The surface we are looking at lies mostly along the helices of a YARHG domain-containing protein from Methylobacterium. It offers a patch of leucine, isoleucine, alanine and threonine side chains, with charged residues close by, and a 93-residue minibinder covers it using its first and second helices.

Here is the target: MTDHATIRSAILIGLAAAGALLPFQASAQGCEELWYQRNRIFKEAGYCFRTPRGIRTFGNAGCAYDDERDVPLSVRQRDAVAAIRETERLLGCRP

And here is the starting binder: NIIKKMLIDNLRDINKQIRKVKKRLKKAEEEGADEDKIKKLEAQLATARALQAGTVAMAIQAIQDYETGGHHVTVASVEAHIARNNAIMAGMQ

Here is the predicted structure of the unmutated complex.
Amino acid sequence: MTDHATIRSAILIGLAAAGALLPFQASAQGCEELWYQRNRIFKEAGYCFRTPRGIRTFGNAGCAYDDERDVPLSVRQRDAVAAIRETERLLGCRP
Amino acid sequence: NIIKKMLIDNLRDINKQIRKVKKRLKKAEEEGADEDKIKKLEAQLATARALQAGTVAMAIQAIQDYETGGHHVTVASVEAHIARNNAIMAGMQ
Repeated sequence: MTDHATIRSAILIGLAAAGALLPFQASAQGCEELWYQRNRIFKEAGYCFRTPRGIRTFGNAGCAYDDERDVPLSVRQRDAVAAIRETERLLGCRP
Repeated sequence: NIIKKMLIDNLRDINKQIRKVKKRLKKAEEEGADEDKIKKLEAQLATARALQAGTVAMAIQAIQDYETGGHHVTVASVEAHIARNNAIMAGMQ
């Protein structure tokens, strides 16, 4: 008769612990997604990545611009990059 | 684009609330506040971080919509989201 109550108590404890960690993990996943979306824009515009992470993720095949400042972003792309960078800053994402 | 600005402004407010609750929690711990007060502040911090995560997810979708011409995020849905966030944070006083 106590086994059912014991099982329910263990489930509640596990859910509470998982709940406490979910916001932290979502923040880290948010930073990864923001980094990816920002650099996808640069990849599409022909940027030649310099970091191992950028090169591994997107590659440099067919790239044209070695300096981010030279990448010919459209107005919409520039606005998107700026919004992504501000969001990364607000989350405290690593550079 | 107005939707991106609305969401980023709300993220700034959420970030301020997170800092405020963290400061209150540190002060309460240093002063030896009772367990109920510590638990309340910890719950508020967890809630504010959940608001941040949901708002970031909506901001990402809004940025993608703007770039592609999509319509997954509307002004009305953003207004409702922000109003709910603000109401929840107001209850943390």

Nobody has measured binding here, so every structure and every effect we discuss is a computed prediction.

At the outset, the binder's first helix sets I8 against the target's A83, and L11 and R12 against the target's L90. Along its second helix, V56, I60 and I63 cover a stretch that includes the target's L91, L34 and I84, while Y66 and E67 reach charged target residues. We compare each candidate with the incumbent, the best design so far, from which it is made.

## Candidate 1: position 49

We begin with R to Y at position 49, in the second helix, and predicted affinity is about the same. The arginine only grazes the target's P23, whereas the tyrosine rests against it, and binder Q64 gains a hydrogen bond to target Q37. Aromatic rings often pair well with proline, but this one brings no clear benefit and is not kept.

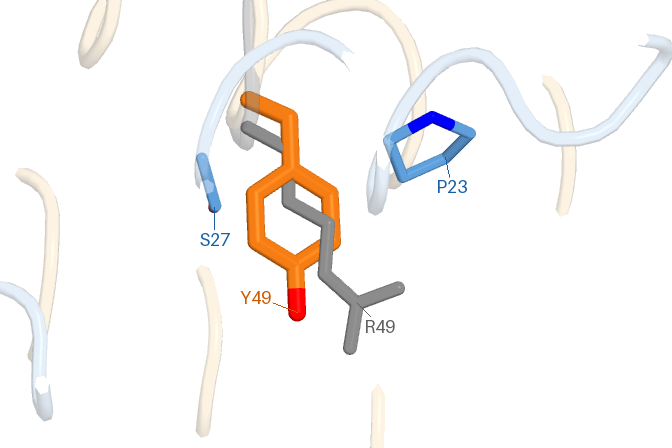
R to Y at binder position 49 near target P23 and S27, with the old side chain in gray, the new one in orange and target residues in blue. Here and below, any dashes link polar atoms that lie close in one sampled model; only those that persist from model to model count as bonds in the text.

## Candidate 2: positions 50 and 65

Together, A to I at position 50 and D to N at position 65 are predicted to weaken binding. In the incumbent, A50 brushes the target's P23 and D65 has no consistent partner on the target. With both second-helix mutations, the binder cannot be placed reliably, so the contacts offer no explanation and we cannot blame either alone.

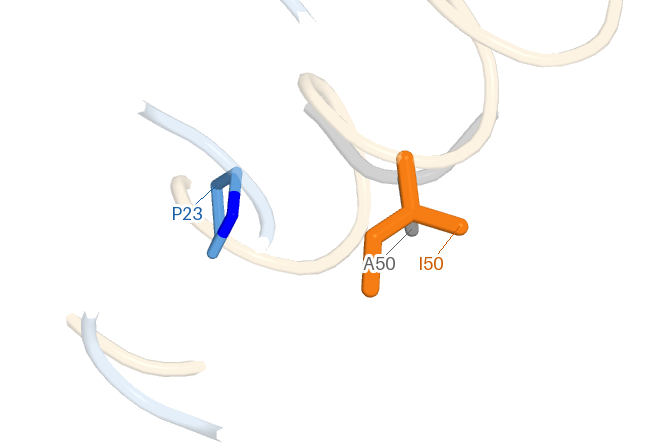
A to I at binder position 50, with target P23.

## Candidate 3: position 15

With N to S at position 15, in the first helix, the candidate is level with the incumbent by the score. The asparagine makes only glancing contact with the target's L90, while the serine hydrogen-bonds to that residue's backbone. Such a bond may do little more than replace one to water. The asparagine stays.

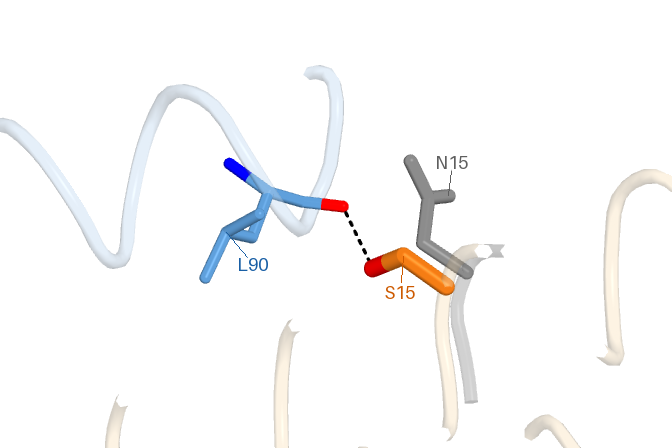
N to S at binder position 15, with target L90.

## Candidate 4: positions 46 and 68

Next come A to M at position 46 and T to Y at position 68, which leave predicted affinity essentially unchanged. Both larger side chains reach out from the second helix, where the originals make little or no contact. The methionine meets target P23, and the tyrosine lies against target R40 and hydrogen-bonds to it. Binder K4 also settles on target A83. More contact does not automatically make a better design, and neither mutation goes forward.

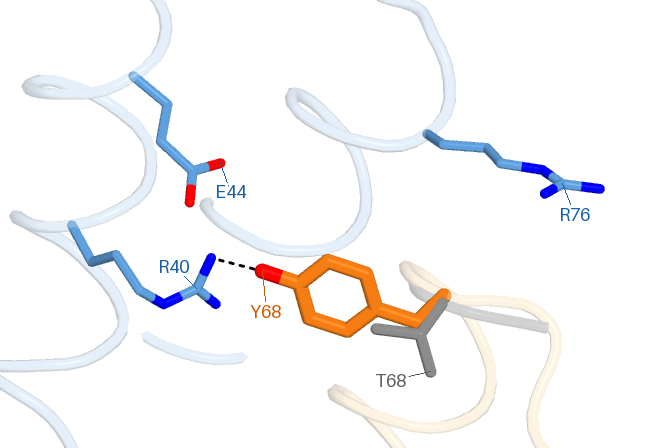
T to Y at binder position 68, with target R40, E44 and R76.

## Candidate 5: position 8

Changing I to V at position 8 gives a candidate that is inferior by the score. The isoleucine sits on the target's A83, and with valine no dependable bound arrangement emerges. Valine is just one carbon smaller, which suggests that the first helix needs the extra reach to meet so small a partner.

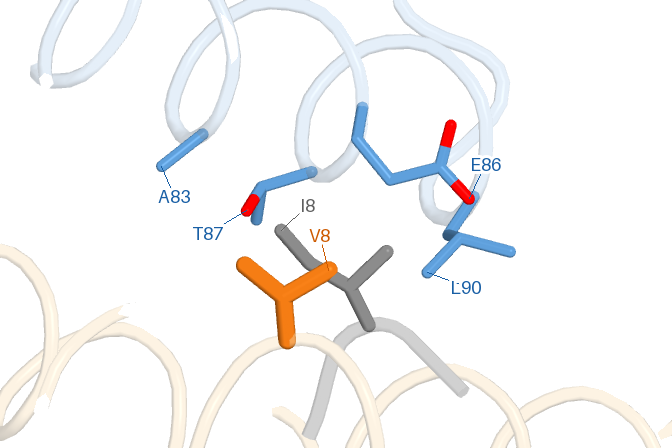
I to V at binder position 8, with target A83, E86, T87 and L90.

## Candidate 6: position 67

Now we reverse a charge, E to K at position 67, and predicted affinity is lower. The glutamate forms a salt bridge with the target's R40, though it also lies near the like-charged target E44. The lysine variant has no trustworthy placement. Plausibly, trading attraction to that arginine for repulsion costs more than any relief beside the acid.

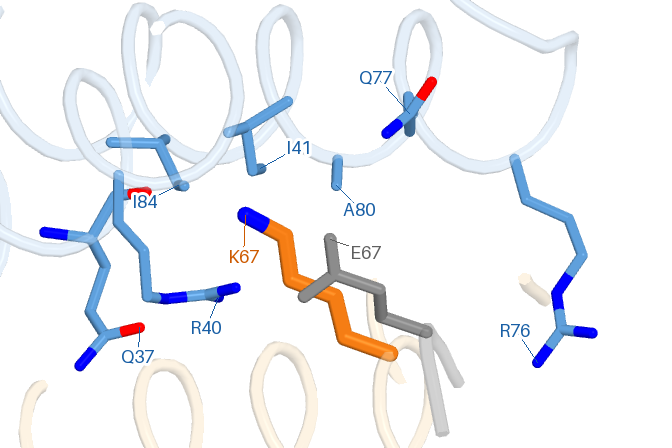
E to K at binder position 67, laid onto the earlier design's pose, with target Q37, R40, I41, R76, Q77, A80 and I84.

## Candidate 7: position 8

The mutation I to K at position 8 is predicted to weaken binding. It removes the isoleucine that rests on target A83, and the binder's position becomes uncertain. Lysine has length to spare, so alongside the valine result we can infer that nonpolar character and shape matter as well as reach.

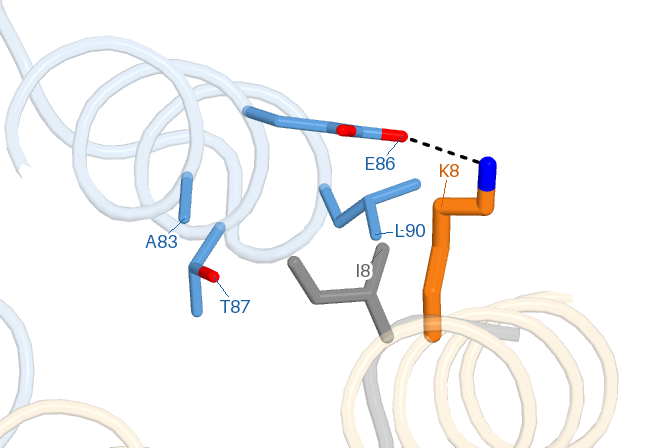
I to K at binder position 8, with target A83, E86, T87 and L90.

## Candidate 8: position 52

For Q to E at position 52, predicted affinity holds roughly steady. This second-helix glutamine hydrogen-bonds to the target's S27 and leans on the target's L91. Glutamate, nearly the same shape, keeps the packing and drops the bond, which therefore looks dispensable. The starting design remains the incumbent.

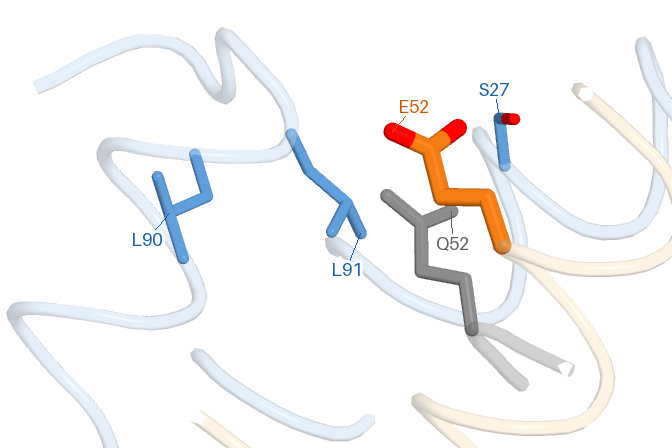
Q to E at binder position 52, with target S27, L90 and L91.

## Candidate 9: position 59

The mutation A to I at position 59 is predicted to strengthen binding greatly. The alanine makes no lasting contact, but isoleucine extends from the second helix onto the target's T87. Its branched, nonpolar side chain probably fills a gap between binder V56 and I63, against a threonine that has its own methyl group to offer.

Elsewhere, binder K4 gains a salt bridge with target D79 and contact with target A83, and binder E67 now lies against target R40. Binder Y66 loses its backbone hydrogen bond to target R76. This candidate becomes the incumbent.

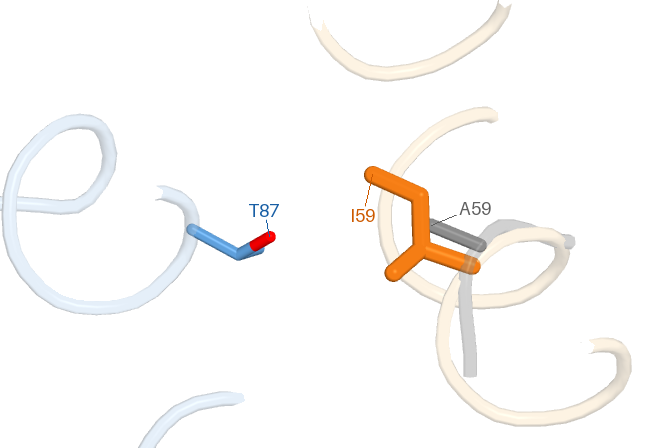
A to I at binder position 59, with target T87.

## Candidate 10: position 8

On the new incumbent we see I to K at position 8 again, and predicted affinity is lower. This time we have an arrangement to inspect, and it has shifted: the lysine lies against target E86, where the isoleucine met target A83. Binder V56 and I63 pick up packing, but binder K4 loses its hold on target D79 and A83, and binder Q64 loses a hydrogen bond to target E33. Even this improved interface appears to want isoleucine here.

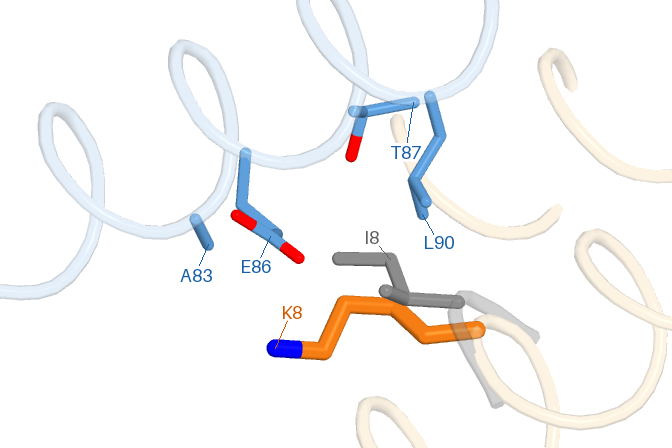
I to K at binder position 8, shown with target A83, E86, T87 and L90.

## Candidate 11: positions 12 and 66

Pairing R to S at position 12 with Y to E at position 66 makes a candidate far inferior by the score. In the incumbent, R12 lies across target E86 and L90 and forms a salt bridge with the former, despite the target's R89 nearby. Binder Y66 rests on target R76 and hydrogen-bonds to it. Without these large side chains, no reliable complex is predicted. Both helices may lose support, but we cannot divide the damage between the mutations.

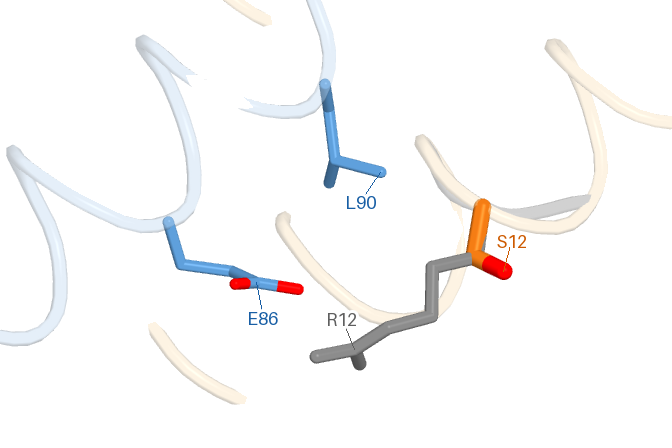
R to S at binder position 12, laid onto the earlier design's pose, with target E86 and L90.

## Candidate 12: positions 56 and 66

Combining V to A at position 56 and Y to L at position 66 makes no real difference to predicted affinity. Alanine retains the valine's contact with target L91 but not with target T87. Leucine gives up the tyrosine's packing on target R76 and makes a backbone hydrogen bond to it, while binder E67 stops packing against target R40. The smaller pair is tolerated but not adopted.

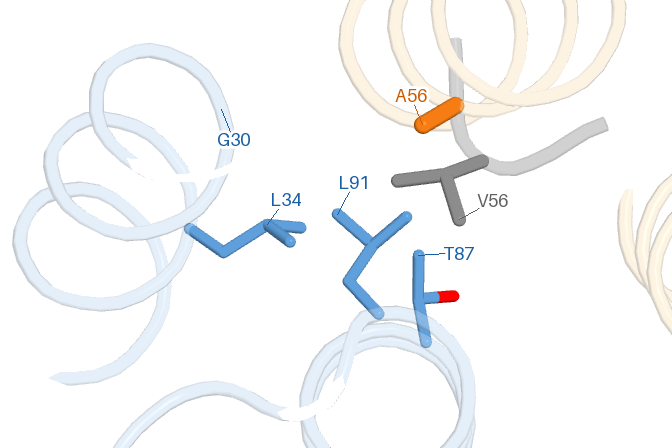
V to A at binder position 56, with target G30, L34, T87 and L91.

## Candidate 13: position 56

Going from V to M at position 56 is predicted to weaken binding. Methionine still meets the target's L91 but exchanges target T87 for target G30, and binder E67 again loses its packing on target R40. The previous candidate absorbs those same losses, so the likelier trouble is fitting a long, flexible side chain into this space.

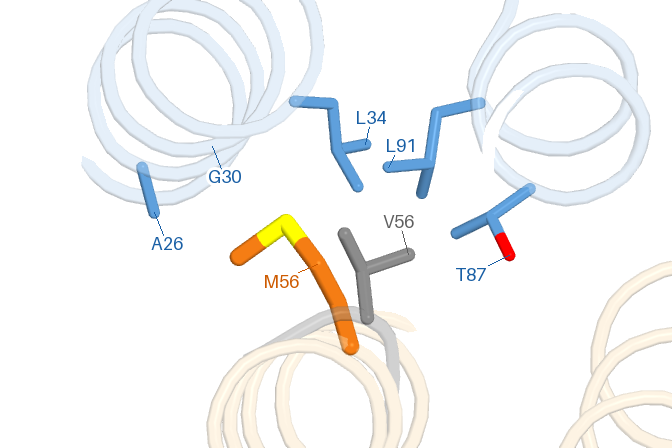
V to M at binder position 56, with target A26, G30, L34, T87 and L91.

## Candidate 14: position 67

With E to M at position 67, predicted affinity is higher. The salt bridge to target R40 goes, as does the like-charge encounter with target E44, and methionine nestles against the target's R76, Q77 and A80. Since lysine fares poorly here, the site seems to prefer an uncharged chain that can pack among neighbors of mixed charge.

Binder I63 gains contact with target A83, and binder Y66 packs against target D79 and hydrogen-bonds to it. Meanwhile, binder K4 loses its salt bridge and binder Q64 its hydrogen bond to target E33. We carry M67 forward with I59.

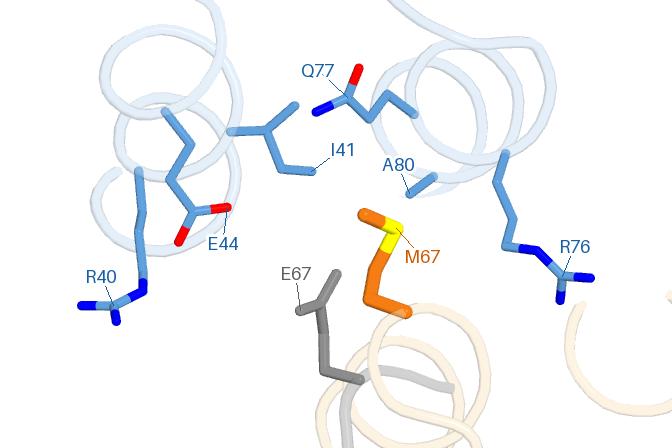
E to M at binder position 67, with target R40, I41, E44, R76, Q77 and A80.

## Candidate 15: position 57

After A to K at position 57, the candidate is about even with the incumbent by the score. Neither side chain engages the target consistently, which may be why this second-helix site accepts a charge. Binder I63 slips off target A83 without evident cost, and the incumbent stands.

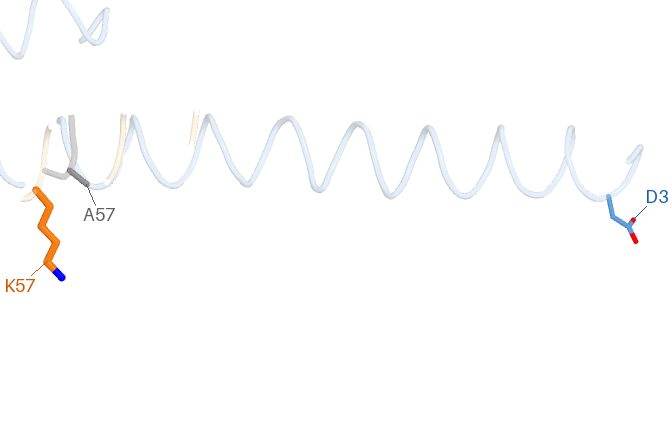
A to K at binder position 57, with target D3.

## Candidate 16: positions 4 and 64

The candidate with K to L at position 4 and Q to K at position 64 is superior by the score. On the first helix, leucine only skims target A83, where the lysine rested. On the second, a glutamine that hardly reached target E33 and Q37 gives way to a lysine that forms a salt bridge with the former and lies along the latter. Binder I63 loses contact with target A83. The new charge pair is an appealing explanation, but neither mutation is tested alone. Both are kept.

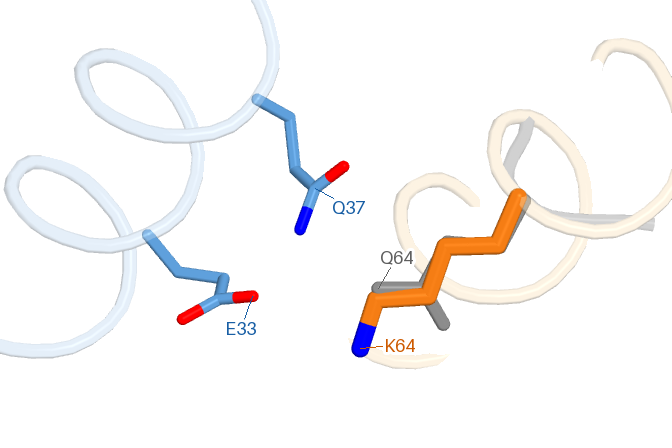
Q to K at binder position 64, with target E33 and Q37.

## What the target asks of a binder

The best design overall is candidate 16, which carries L4, I59, K64 and M67 and has far higher predicted affinity than the start.

Its sequence is: NIILKMLIDNLRDINKQIRKVKKRLKKAEEEGADEDKIKKLEAQLATARALQAGTVAMIIQAIKDYMTGGHHVTVASVEAHIARNNAIMAGMQ

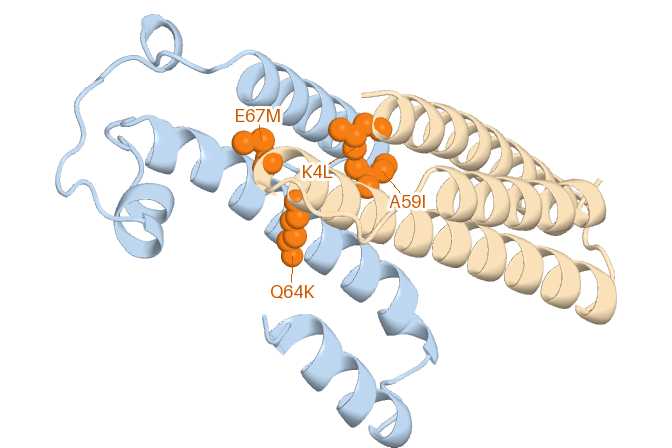
The whole final complex, with the target in pale blue, the binder in pale orange and side chains that differ from the start as orange spheres.

The predictions favor a nonpolar stripe along the binder's second helix: V56 and I59 at target T87, I60 at target L34, I63 at target I84, and M67 reaching target I41 and A80. The clearest evidence is for branched bulk at position 59 and an uncharged, flexible chain at 67. On the first helix, they favor isoleucine at position 8, with L11 covering target L90.

Around that core, the favored design pairs binder R12 with target E86, binder K64 with target E33, and binder Y66 with target D79, although these positions change only in combinations. Added contacts at binder positions 15, 46, 49 and 68 bring no clear gain.

What the predictions steer us away from is valine or lysine at position 8, methionine at 56, lysine at 67, and the pairings of I50 with N65 and, especially, S12 with E66. They favor nonpolar side chains sized to the space available, with complementary charges alongside.